# Side-chain swaps in a minibinder for PqqD

The target is coenzyme PQQ synthesis protein D (PqqD) from Microbacteriaceae.

Target sequence: MRVADGVGIEVDGDVVYAAPLPDGPIMVLQGVAALIWTVSAGLERGDVAGVVAERTGADVASIRADIDAFLREMLERGLLVED

Starting minibinder: MSEKELKALFRLYRKQGGGEEEFTRFFQNVLREFLERRREEGEEEGEEELLELLKRPPKSKEEFLRRLKKVKDLPEWIREEMEELIERIFQ

The two are predicted to dock like this:
Amino acid sequence: MRVADGVGIEVDGDVVYAAPLPDGPIMVLQGVAALIWTVSAGLERGDVAGVVAERTGADVASIRADIDAFLREMLERGLLVED
Amino acid sequence: MSEKELKALFRLYRKQGGGEEEFTRFFQNVLREFLERRREEGEEEGEEELLELLKRPPKSKEEFLRRLKKVKDLPEWIREEMEELIERIFQ
Repeated sequence: MRVADGVGIEVDGDVVYAAPLPDGPIMVLQGVAALIWTVSAGLERGDVAGVVAERTGADVASIRADIDAFLREMLERGLLVED
Repeated sequence: MSEKELKALFRLYRKQGGGEEEFTRFFQNVLREFLERRREEGEEEGEEELLELLKRPPKSKEEFLRRLKKVKDLPEWIREEMEELIERIFQ
């Protein structure tokens, strides 16, 4: 997974701002969403849930659906792309 | 879109930069968000210049500056951000 071309990224503390430029809407990622985004860089889509579970101490089976849905949304919005 | 989010959008655009066409699209995008916010807040008057800017964007520095002044109730910080970009990008 990597950030799509033409998407601007700014990190301000624990918050990630992502916007397709010049005319896309800004997206604000906080908390777990910001973590998922950060972890996804350089990972295959299917591997993200395992790493997030490890980092948070969560059971991967309990979070997998939410992480998959988040990544699906990022792909649909054109913010992330698969290699 | 909140004030904090919109400020981040300006910072992101400044970092990426672009020419006149890219700025014109960014300008219209910001005004579209402002128009939508006004409508959500129940503002029914003063949309005329916003709608015209979205339909027929300015083409020159002077036209950008003149028409931007006509936008009713535009927050001063947005006006300042736009004016600075206009001055930098257009002759």

All structures and binding outcomes here are computed predictions, not measurements.

## Trial 1: N29→F

The swap N29→F, in the binder's second helix, comes out behind the starting design in the prediction. N29 rests against target D23 and hydrogen-bonds to the backbone of target G24. The variant has no reliable pose, so its contacts are unknown, but a phenyl ring cannot donate such a bond, which may explain the loss. The starting design remains the running best.

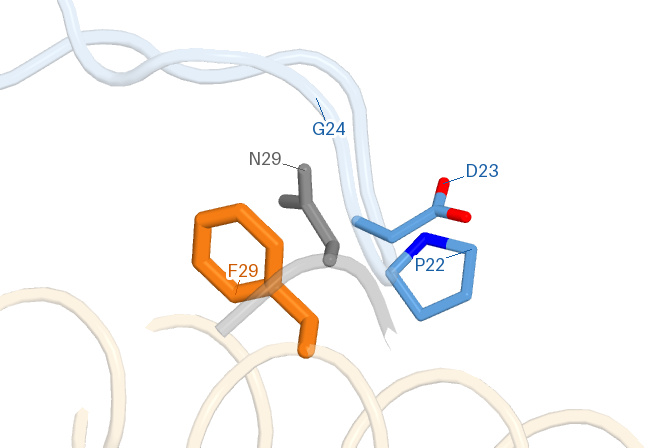
Binder swap N29→F beside target P22, D23 and G24, with the old side chain gray, the new one orange and target residues blue. Here and below, any dashes link polar atoms that lie close in one sampled model; the description keeps to bonds found in a majority of the models.

## Trial 2: E5→V

In the binder's first helix, E5→V is predicted to weaken binding. E5 lies against V28 on a target strand, whereas the variant cannot be placed with certainty. Valine might seem a natural partner for another valine, but it is shorter than glutamate and less suited to a helix, and either could matter. The binder keeps E5.

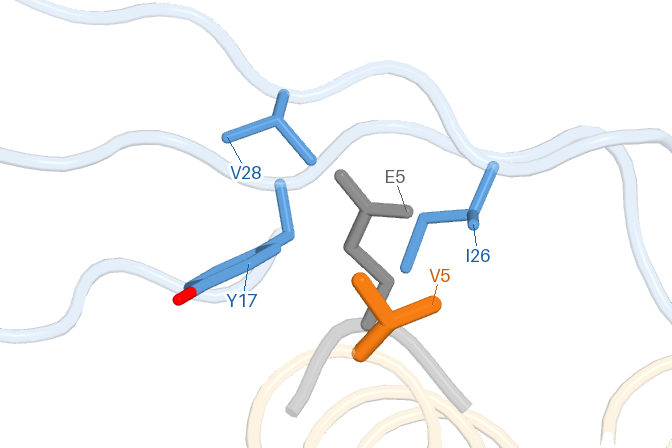
Binder swap E5→V with target Y17, I26 and V28.

## Trial 3: M1→K

With M1→K, in the loop at the binder's N-terminus, the modelled interaction is essentially unchanged. Methionine touches target I26, while lysine finds no lasting partner. In the variant, binder L9 meets that isoleucine instead, so one hydrophobic contact may compensate for another. The swap is not carried forward.

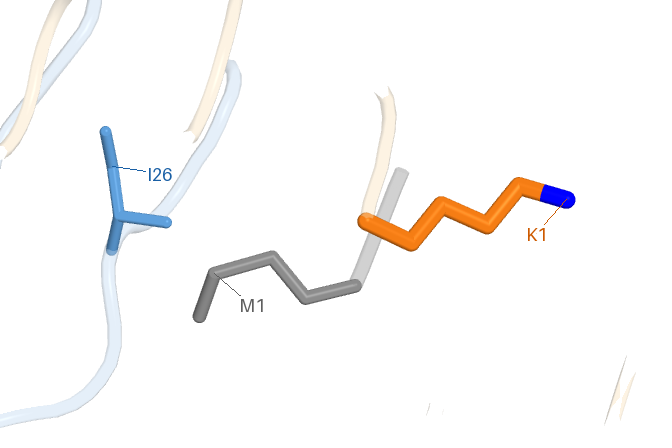
Binder swap M1→K beside target I26.

## Trial 4: F26→L

F26→L, in the binder's second helix, underperforms the running best in silico. F26 sits against P22 in a target loop, and no dependable arrangement emerges with leucine. Aromatic faces pair well with proline rings, so hydrophobic character alone may be insufficient here. Phenylalanine stays.

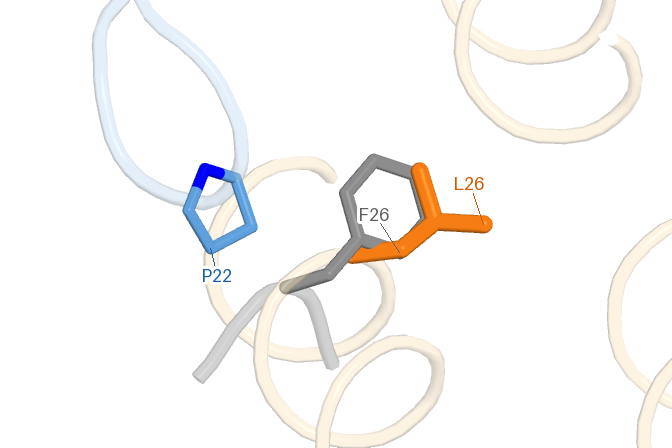
Binder swap F26→L beside target P22.

## Trial 5: R25→Y

The modelled interaction gets weaker with R25→Y, also in the binder's second helix. R25 lies along target P22 and D23 and forms a salt bridge with the aspartate. Where tyrosine would sit is uncertain, but it has no positive charge to offer, a likely cause of the decline. The swap is dropped.

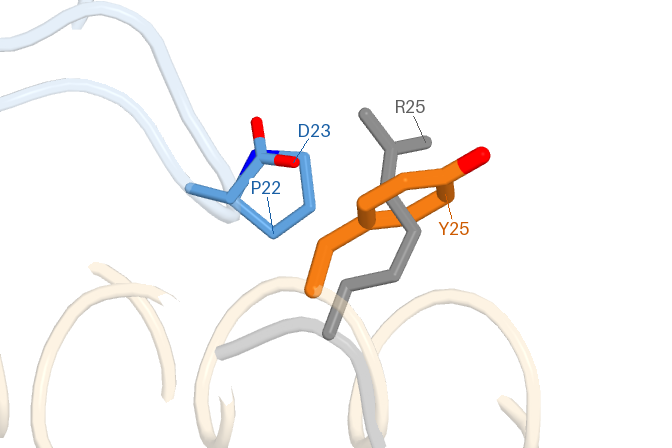
Binder swap R25→Y, laid onto the earlier design's pose, with target P22 and D23.

## Trial 6: K15→F

K15→F, in the binder's first helix, comes out behind in the prediction. K15 only grazes target I9, and the variant has no well-defined pose, so the contacts explain little. One possibility is that a positive side chain suits the neighborhood of target E10 better than a bulky nonpolar ring. Lysine is retained.

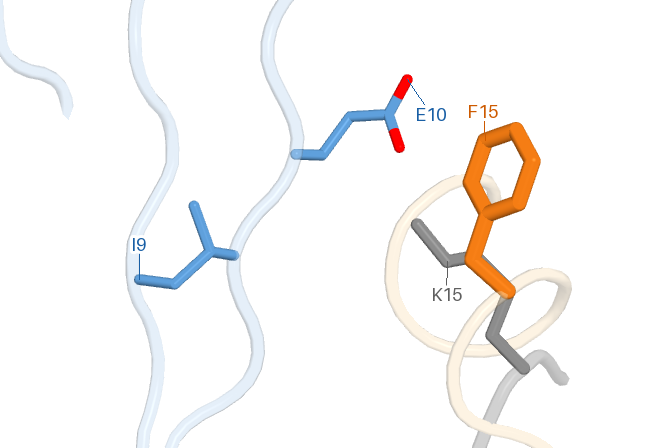
Binder swap K15→F with target I9 and E10.

## Trial 7: N29→K

In the binder's second helix, N29→K is predicted to strengthen binding greatly. Like asparagine, lysine contacts target D23 and hydrogen-bonds to the backbone of target G24. Elsewhere, binder K15 gains a hydrogen bond to the backbone of target I9. The benefit plausibly comes from that added bond and from bringing a positive charge near the aspartate while preserving a donor. This variant becomes the running best.

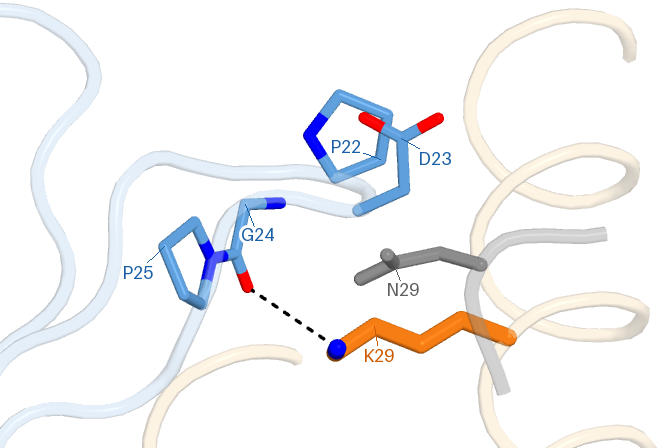
Binder swap N29→K with target P22, D23, G24 and P25.

## Trial 8: Q16→A

Q16→A, in the binder's first helix, underperforms the new running best by a wide margin in silico. Q16 reaches target G6 and L21, while the alanine variant settles into no clear position. A methyl group is probably too short to span the gap, and it has no polar tip to offer the target's backbone. The swap is discarded.

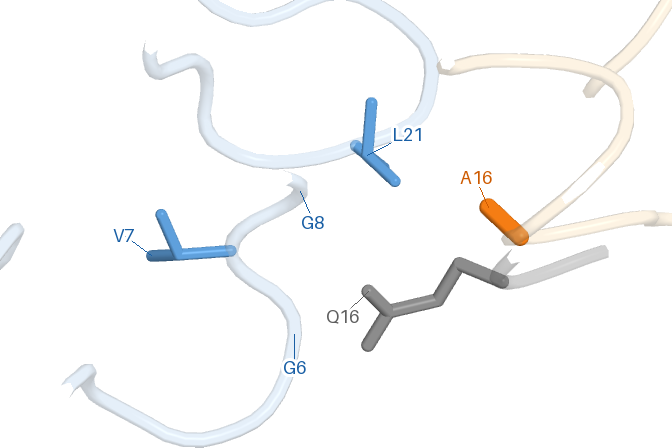
Binder swap Q16→A with target G6, V7, G8 and L21.

## Trial 9: A8→L

With A8→L in the binder's first helix, the modelled interaction gets much weaker. A8 nestles against Y17 on a target strand, and leucine yields no trustworthy complex. The likely reading is that the helix approaches closely here, leaving little room for a larger side chain. Alanine stays.

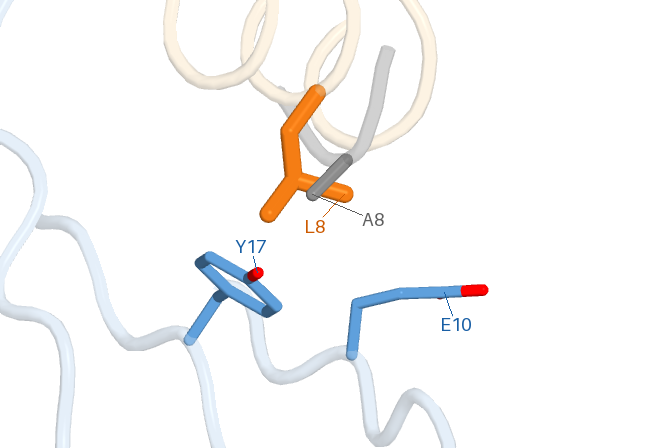
Binder swap A8→L beside target E10 and Y17.

## Trial 10: R25→Q

R25→Q comes out far behind in the prediction. From the binder's second helix, arginine touches target P22 and pairs its charge with target D23, whereas the variant's placement is unresolved. Glutamine is polar but shorter and neutral. Since tyrosine also lacks the charge, both results suggest that the salt bridge matters. The binder keeps R25.

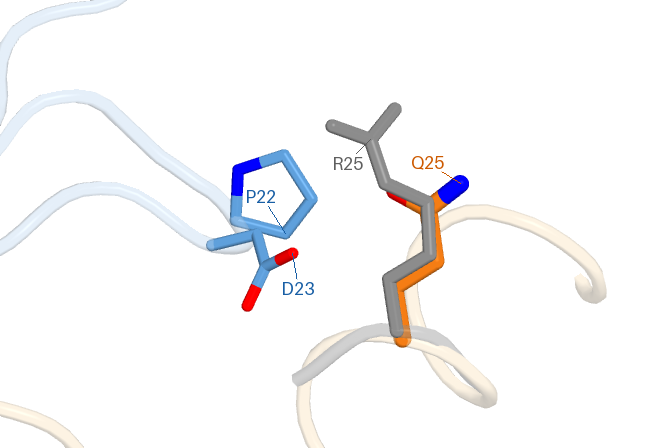
Binder swap R25→Q with target P22 and D23.

## Trial 11: E5→W

E5→W, in the binder's first helix, is predicted to weaken binding sharply. In the running best, E5 leans on target Y17 and V28, but tryptophan's contacts cannot be established. Its large, rigid ring system may crowd this surface. Together with the valine result, this suggests a preference for a flexible, polar side chain, and glutamate is retained.

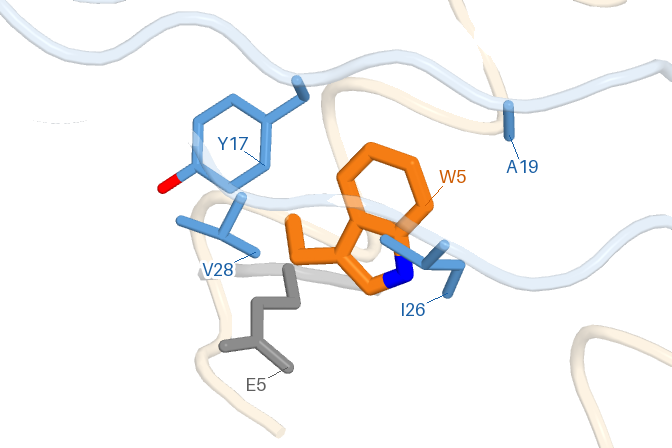
Binder swap E5→W with target Y17, A19, I26 and V28.

## Trial 12: A8→D

The binder carrying A8→D heavily underperforms in silico. Alanine's fit against target Y17 gives way to an uncertain pose. Aspartate, like leucine, is larger than alanine and may not fit. It also brings a negative charge near target E10 and supports a helix less well, either of which could add to the cost. The running best is unchanged.

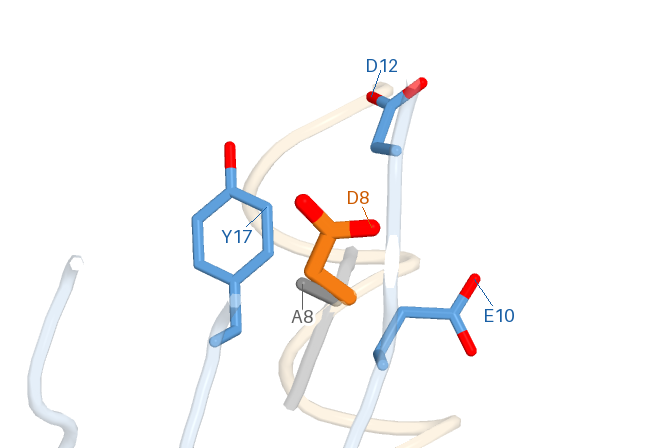
Binder swap A8→D, laid onto the earlier design's pose, with target E10, D12 and Y17.

## Trial 13: F26→M

The modelled interaction becomes far weaker with F26→M in the binder's second helix. Phenylalanine contacts target P22, and methionine produces no convincing docked arrangement. Neither branched leucine nor flexible methionine replaces the ring, supporting the inference that this proline favors a flat aromatic partner. The binder keeps F26.

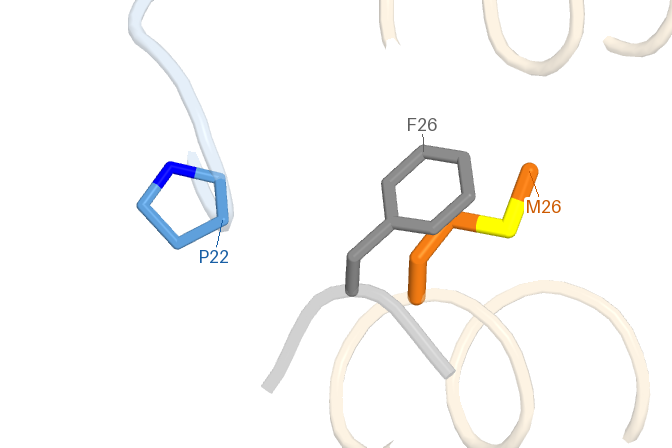
Binder swap F26→M beside target P22.

## Trial 14: Q16→K

Q16→K, in the binder's first helix, outperforms the running best in silico. Glutamine touches target G6 and L21, while lysine in this model keeps only the leucine contact, so the contacts do not explain the gain. Unlike alanine, lysine preserves a long side chain with a polar end, which may be why it fits. K16 joins K29 in the running best.

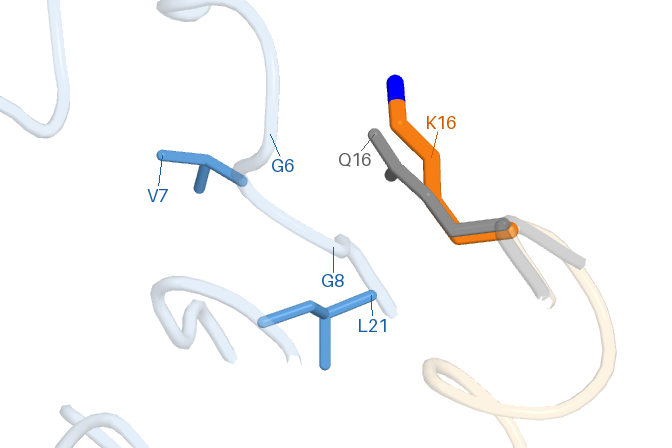
Binder swap Q16→K with target G6, V7, G8 and L21.

## Trial 15: E22→D

E22→D, in the binder's second helix, comes out ahead in the prediction. Both acids rest against target P22, with aspartate shorter by a methylene group. The new contacts appear on the first helix, where binder A8 meets target E10 and binder K16 meets target V7. Perhaps the shorter side chain lets the binder seat a little differently. The swap is carried forward.

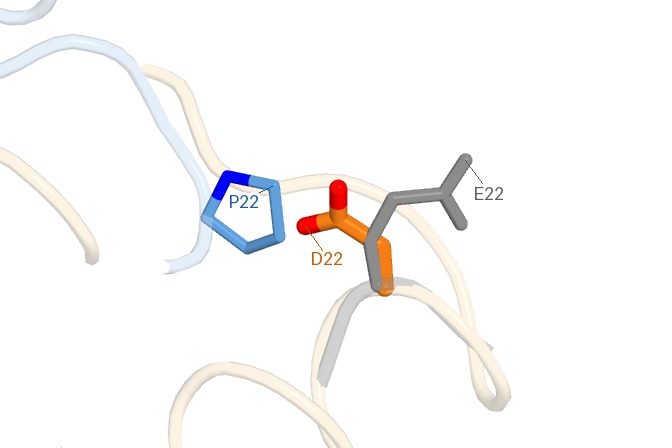
Binder swap E22→D beside target P22.

## Trial 16: Y13→D

Y13→D, in the binder's first helix, is predicted to weaken binding severely. Y13 covers target L21 and P22, and the variant lacks a credible bound pose. A small charged group is presumably a poor substitute for an aromatic ring against this nonpolar patch. Tyrosine stays.

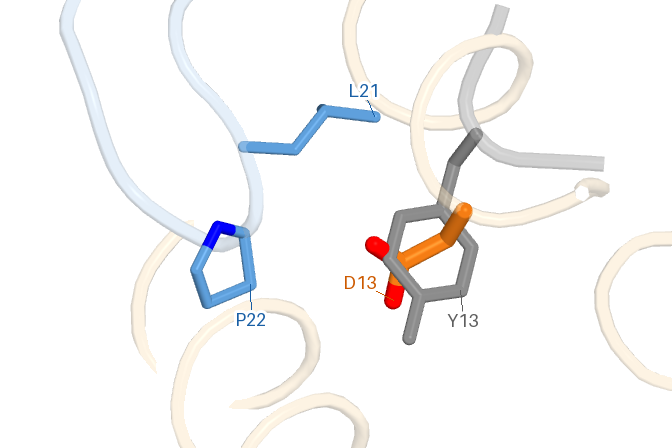
Binder swap Y13→D, laid onto the earlier design's pose, with target L21 and P22.

## Trial 17: K15→L

With K15→L, the binder falls far behind the running best in the prediction. By this stage K15, on the first helix, hydrogen-bonds to the backbone of target I9 and forms a salt bridge with target E10. Leucine's position is unclear, but its side chain, like phenylalanine's, can make neither interaction, which probably accounts for the loss. The swap is set aside.

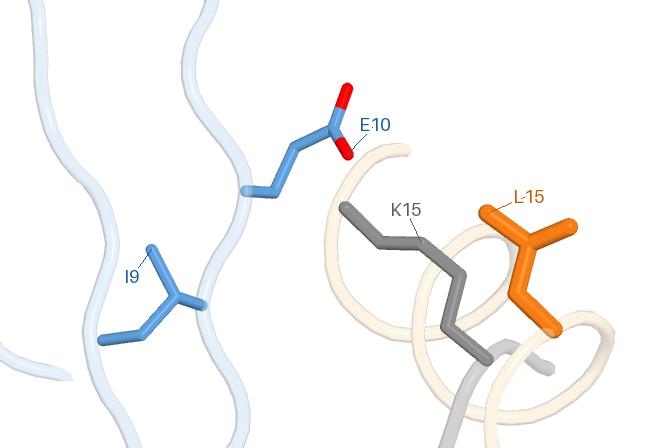
Binder swap K15→L, laid onto the earlier design's pose, with target I9 and E10.

## Trial 18: A8→P

A8→P makes the modelled interaction much weaker. Binder A8 sits against target E10 and Y17, while the proline variant cannot be placed reliably. Proline lacks the backbone amide hydrogen that a helix relies on, so it may distort the first helix as well as crowd a close contact. Alanine is kept.

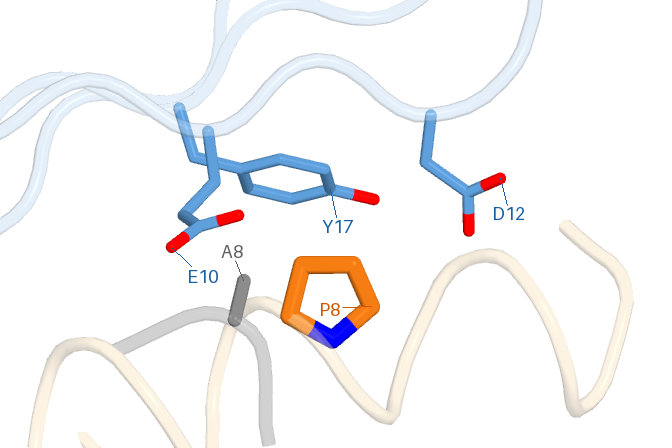
Binder swap A8→P with target E10, D12 and Y17.

## The resulting design

The overall best design carries Q16→K + E22→D + N29→K and comes out far ahead of the start in the prediction, with a well-defined modelled interface.

Final sequence: MSEKELKALFRLYRKKGGGEEDFTRFFQKVLREFLERRREEGEEEGEEELLELLKRPPKSKEEFLRRLKKVKDLPEWIREEMEELIERIFQ

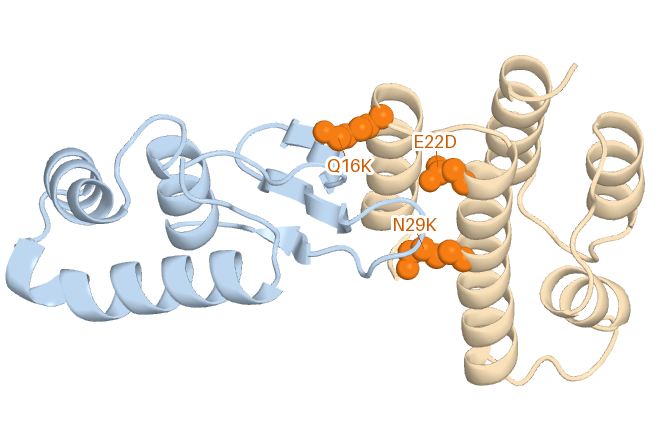
The whole final complex, with the target pale blue, the binder pale orange and the side chains from Q16→K + E22→D + N29→K as orange spheres.

## What PqqD wants from a binder

The predictions favor long, positively charged side chains facing the target's acids and accessible backbone. On the binder's first helix, R11 and K15 form salt bridges with target E10, while binder K15 and K16 hydrogen-bond to the backbones of target I9 and V7, respectively. On the second helix, binder R25 pairs with target D23, and binder K29 bonds to the backbone of target G24.

The modelled interface also has a nonpolar center. Binder L12 spreads across target G8, I9, E10, Y17, A19 and L21, although its role, like that of binder R11, is inferred from contacts alone. Around target P22, the predictions favor aromatic rings at binder positions 13 and 26, and aspartate over glutamate at binder position 22. They prefer a small alanine at binder position 8, against target Y17, and glutamate at binder position 5, against target V28. Binder position 1 appears more tolerant.

In the binder, the predictions argue against enlarging A8 or putting proline there, trimming position 16 to alanine, removing the charge of R25, giving up the rings of Y13 or F26, and placing hydrophobic side chains at positions 5, 15 or 29.